The target was the bacterial transcriptional regulator AbiEi antitoxin N-terminal domain-containing protein.

Target sequence: MSTDGLHSGEILKRALFDLPSGMPVTTRYLKEVGISRQLAHRYVQSGWLQQLGYGYFLRPGDHLTEKGVAAALQANGVKVHIGGKSALALKGFSHFLRLGGETLYLFGRGTRTLPKWLLAQFKVNLSNAALFNEWQDLEGRLGVSRLDHDPEAPFASEPERAALELLDLIPKRQTLEEAGFILEGLQALRSGKMTDLLKACRKVKVKRLFWHVAEELDLPVLRKVNPAEIDFGSKSAYILQGENNLVLRNPNG

Starting minibinder: MRFENVTMRREGDWVIVTIDGREVIVLDFDDDTVVAAGVDGPGLSPEDAAELVDEAKRFWRRQRR

Computed backbone of the complex, before any changes:
């Protein structure tokens, strides 16, 4: 047996064991650990890896997770983070029992497409419009951090950002009723972070809707948020259209 | 369109774009909104993918009229 054969097997074992369960192996990761594209192809032919699509592989016996696929996308330079209802659910803030098949909500200004294999594996909603005035790199996004401060976990929205992202999808892709039930559980929102996000938020609809819902639910976060610091737009009402229209007034006037 | 042998078809809420018999793009729609677009990466520039995505959106709207 050649030393090259033992070295290659040891490298593949590290790749298999060093990545979190549910995370695809990426071509970039394989290159970083010394595995060429040609060698990766041999691993696919031998059954040591299953190809998901270009640049992404599944380890034998692994089962893809929302956290794992998001981490692999980010590792391959796709500038999306888990947000909205998905981020809230990962932190234990959901209203309905999650029975599988739930939509994975991804956010990333300027990201227009995802790998095709991802849509075959998950129902995905990609929001790529600018909700906040911010730099687009994952580490620089206001209110976005690695889940559980784990360096192997994906970037995801903290609850304050996730609440605003959830509301941004109302009414077309999120009901107000469910959003209200989810937000009712958000009793520990941080007023400083929420203020920063509301000041950076570009959408009058989202800011007014947050204020309306948070007031109606008597959320503690509002006790220390000064509405005068936030640009809620003109004095004209905003009509949120749906089965029953909702009138959202500027809280400052 | 710049590509030869491009076809598009609807499968429920999906529009599938095929080039030379290979499915390269999937758009997932909710009403008139694309909720996600998947691209099978190699050999398709970002500019060409964007153009095909825009044409697939026009295809979807024609199917709905």

All structures and binding effects described here were computed, and none were measured.

## Trial 1: V34->P

V34->P was predicted to destabilize the complex severely. V34, on the binder's fourth strand, had no lasting target contact, but its neighbour V35 made a backbone hydrogen bond with target L126. The variant could not be placed reliably, perhaps because proline, with its rigid ring and missing amide hydrogen, distorted the strand.

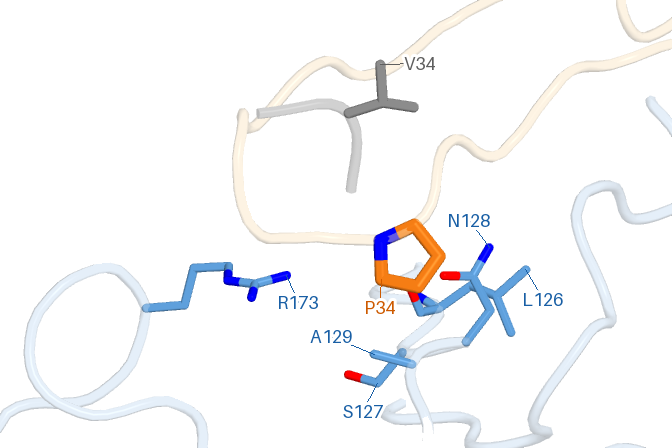
V34->P overlaid on the earlier pose, with the old side chain gray, the new one orange, and target residues including L126 and R173 blue. These views use one predicted model apiece and draw its polar contacts as dashes; some don't hold up in repeat predictions, and the text doesn't count them.

## Trial 2: G38->V

With G38->V, the binder was predicted to bind far worse than the starting design. This fourth-strand glycine grazed target L114, P115, K116 and L119, between two binder residues hydrogen-bonded to the target's backbone. Valine gave no convincing binding mode, probably because its branched side chain forced the chains apart.

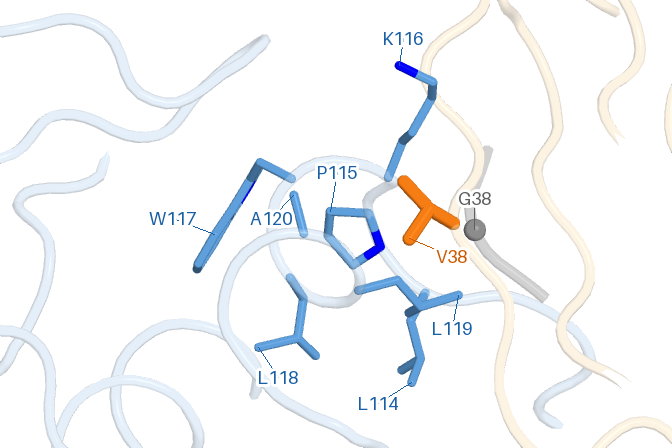
G38->V superimposed on the earlier pose, beside target L114, P115, K116 and L119.

## Trial 3: V35->M

V35->M was predicted to stabilize the complex greatly, and the variant became the running best. Methionine kept the fourth strand's backbone hydrogen bond to target L126 and added packing against K123 and N125, which its longer, flexible side chain plausibly reached more easily. Elsewhere, binder V26 met target L119, while binder D30 gained a salt bridge and T33 a hydrogen bond to target R173. These contacts may have contributed too.

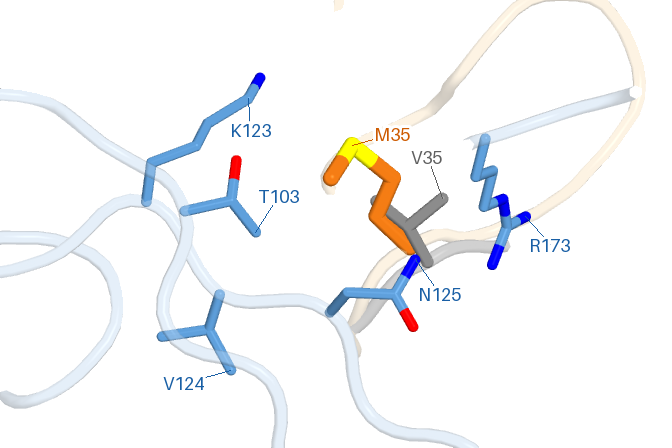
V35->M among target K123, V124, N125 and R173.

## Trial 4: G38->A

Made on the running best, which now carried M35, G38->A was predicted to be highly damaging. Glycine's glancing contacts with target L114, P115, K116 and L119 gave way to an uncertain placement of the binder. Together with the valine result, this suggested that even a methyl group was too much here.

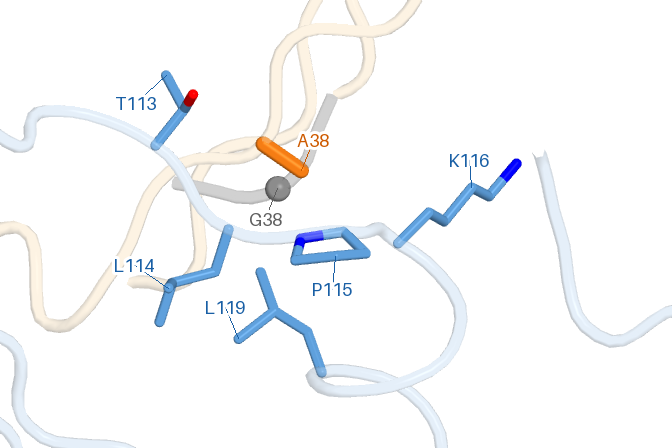
G38->A next to target L114, P115, K116 and L119.

## Trial 5: M35->E

Much worse binding was predicted for M35->E. Methionine had rested against target K123 and N125, whereas glutamate yielded no dependable complex. Although the nearby lysine offered an opposite charge, the cost of stripping water from a carboxylate may have outweighed any attraction.

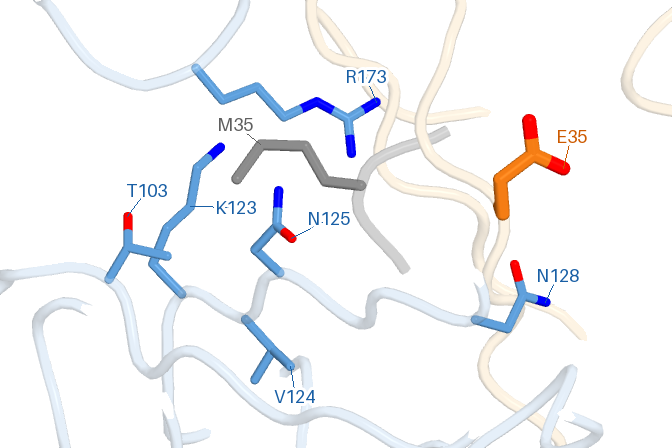
M35->E laid onto the earlier pose, near target K123, N125 and R173.

## Trial 6: I25->E

The swap I25->E was predicted to destabilize the complex sharply. I25, on the third strand, only brushed target K116, yet the variant had no trustworthy placement. So slight a contact did not explain the result; the isoleucine may instead have supported the binder's own fold.

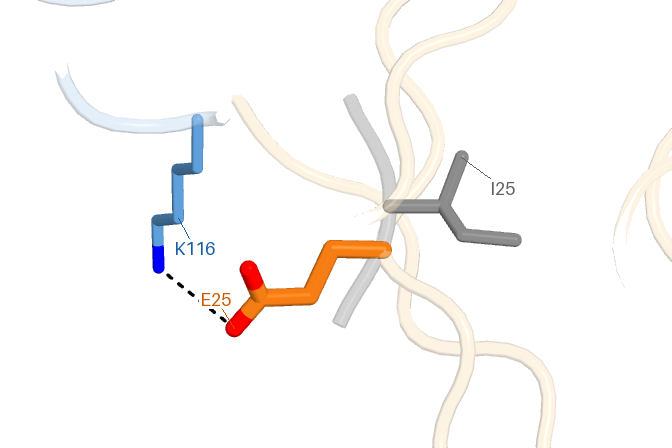
I25->E shown with target K116.

## Trial 7: M35->Y

The M35->Y variant was predicted to bind far worse than the running best. Methionine's packing on target K123 and N125 and its backbone bond to L126 gave way to an ill-defined complex. A broad, rigid ring probably could not fit where the slender chain had lain.

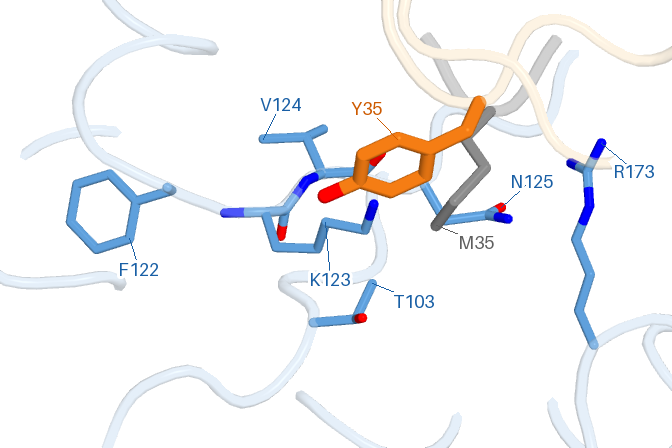
M35->Y overlaid on the earlier pose, with target K123, V124, N125 and R173.

## Trial 8: M35->L

M35->L was predicted to be very damaging. Leucine retained the backbone bond to target L126 but leaned on R173 instead of K123 and N125, and binder V26 lost its contact with target L119. Hydrophobicity alone therefore seemed insufficient, and methionine's unbranched reach likely mattered.

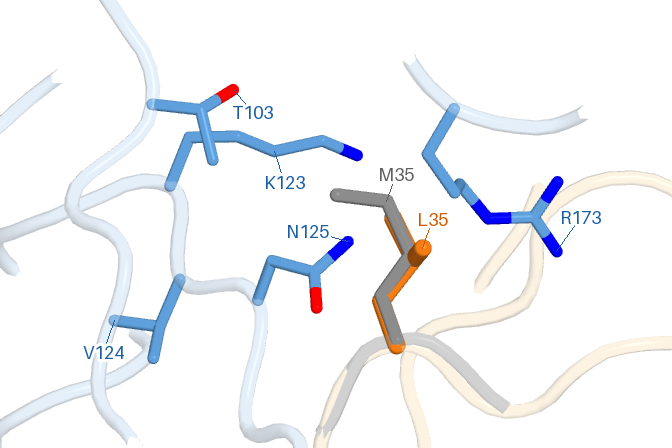
M35->L alongside target K123, N125 and R173.

## Trial 9: P42->D

Worse binding was predicted for P42->D, in the loop after the binder's fourth strand. Proline had packed against target Y54, while aspartate found no persistent partner. Proline rings often sit well on aromatic faces, and the swap probably sacrificed both that fit and some loop stiffness.

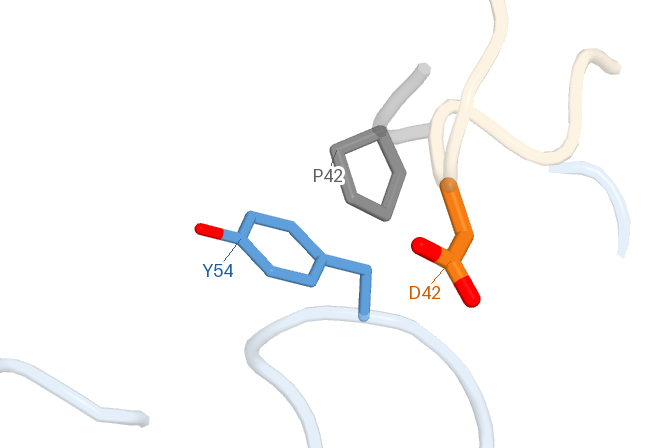
P42->D shown with target Y54.

## Trial 10: D40->E

In the same loop, D40->E was predicted to destabilize the complex. Glutamate preserved aspartate's packing against target K116 and added a hydrogen bond to the backbone of target Y54. The contacts did not account for the decline, though ordering a longer side chain may have carried a cost.

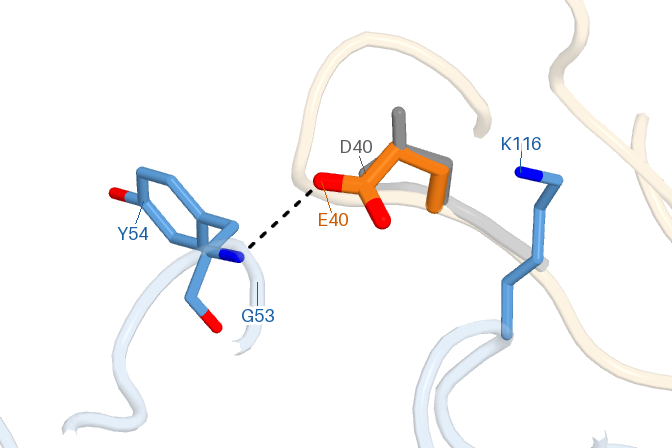
D40->E near target G53, Y54 and K116.

## Trial 11: A37->T

A37->T was predicted to make the design bind much worse. On the fourth strand, A37 had shared a backbone hydrogen bond with target L114; with threonine, no reliable arrangement emerged. Threonine generally suits strands, so crowding from its branched side chain seemed the likelier cause.

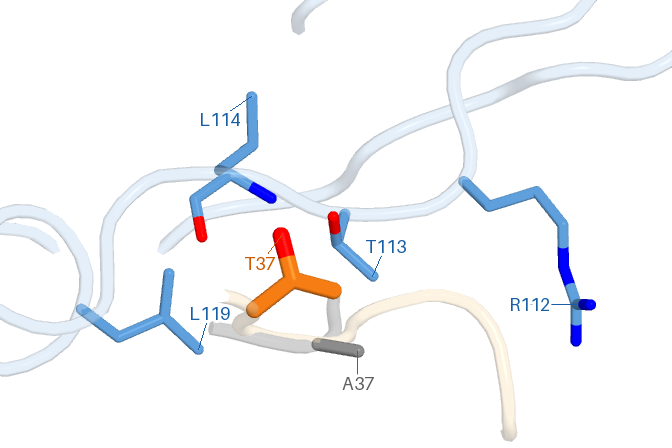
A37->T superimposed on the earlier pose, beside target R112, T113, L114 and L119.

## Trial 12: G41->Q

The loop swap G41->Q was predicted to be damaging. Glycine had lightly touched target Y54, and glutamine made no consistent contact. That small loss explained little, but glycine may have allowed a backbone turn that positioned binder D40 and P42.

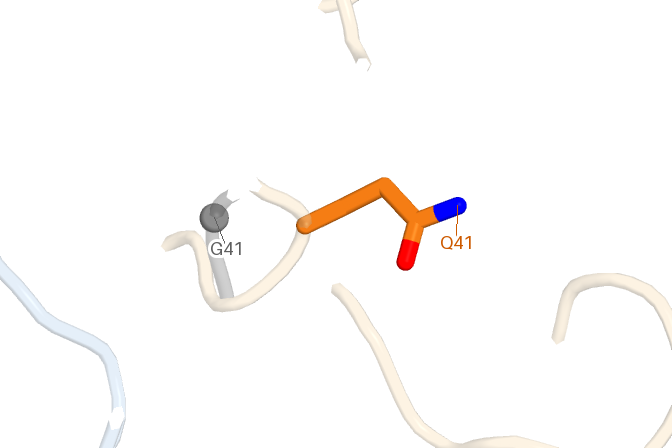
G41->Q, with no target residue close enough to be drawn.

## Trial 13: P42->I

P42->I was predicted to destabilize the complex strongly. Where proline had rested on target Y54, isoleucine left the binder without a credible docked position. Since a charged and a hydrophobic replacement both fared poorly, proline's ring shape or backbone restraint appeared to be what counted.

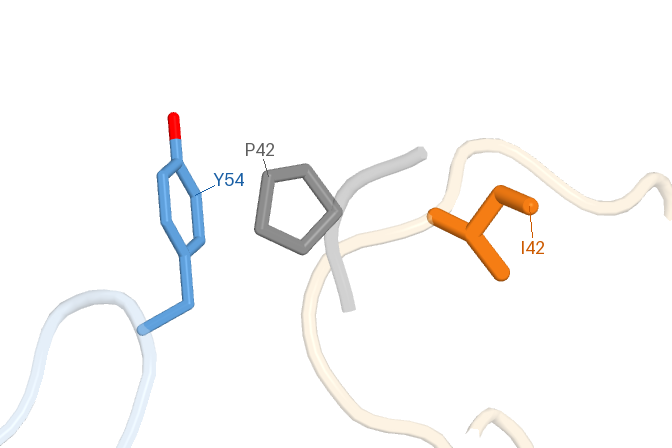
P42->I pictured with target Y54.

## Trial 14: D30->E

D30->E was predicted to be tolerated, with essentially no change in binding, and was not carried forward. Glutamate kept this third-strand position's salt bridge to target R173 and also packed against that arginine. The shared negative charge apparently mattered more than side-chain length.

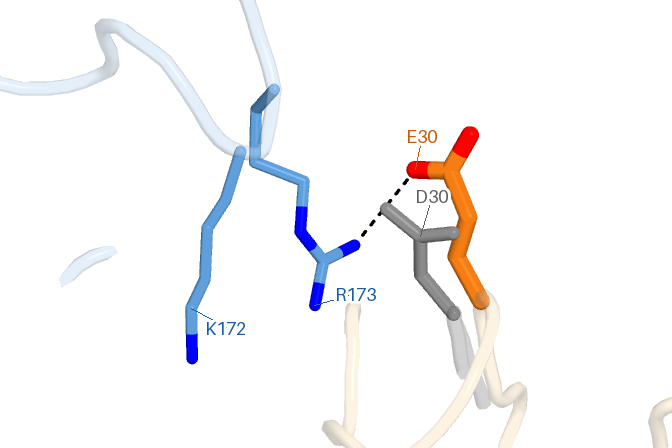
D30->E beside target K172 and R173.

## Trial 15: D28->Q

D28->Q was predicted to be advantageous and joined M35 in the running best. On the third strand, aspartate's salt bridge to target K123 was reduced to a faint touch by glutamine. Binder E23 gained a hydrogen bond involving the backbone with target K116, while binder V26 lost its packing on target L119. These exchanges did not clearly explain the gain, though the strand may have settled differently once the ion pair was released.

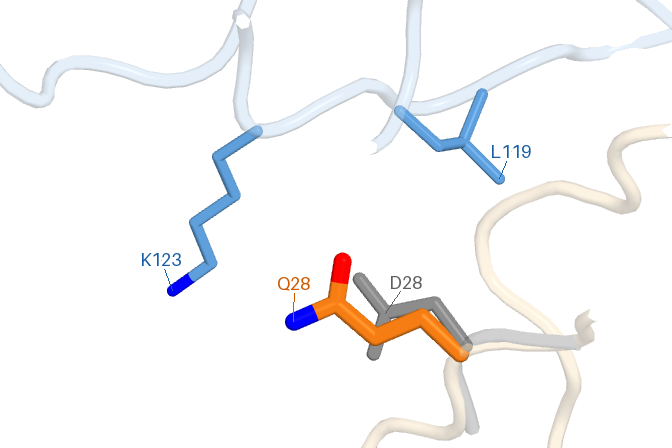
D28->Q near target L119 and K123.

## The final design and the target's preferences

The best design overall carried V35->M + D28->Q. It was predicted to bind far better than the starting design, through a confidently modelled interface.

Final sequence: MRFENVTMRREGDWVIVTIDGREVIVLQFDDDTVMAAGVDGPGLSPEDAAELVDEAKRFWRRQRR

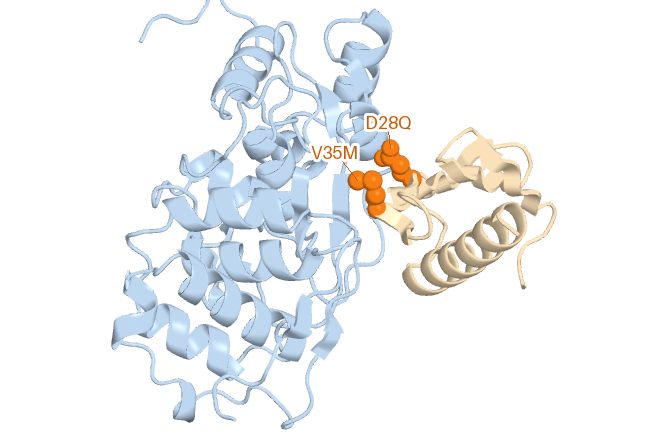
The whole final complex, with the target pale blue, the binder pale orange, and the side chains from V35->M + D28->Q as orange spheres.

The predictions favored a binder whose fourth strand lay close against the target's backbone, with hydrogen bonds from binder M35 to target L126, A37 to target L114, and V39 to target L114 and K116. Methionine was the best residue tried at position 35, apparently for being long, flexible and nonpolar. Further along, small residues were preferred: alanine at 37 and glycine at 38. Binder W14 and A36 packed on target L119, and binder D54 formed a salt bridge with target R112, but none of these was varied.

In the binder's following loop, the predictions favored D40 against target K116, glycine at 41, and P42 against target Y54. On the third strand, they favored isoleucine over glutamate at 25 and neutral glutamine over aspartate at 28, while either acidic residue served at 30.

They disfavored proline at 34, added bulk at 37 or 38, and the branched, aromatic and acidic alternatives tried at 35. Polar contacts alone were a poor guide: D40->E added a hydrogen bond and was predicted to bind worse, whereas D28->Q gave up a salt bridge and was predicted to bind better.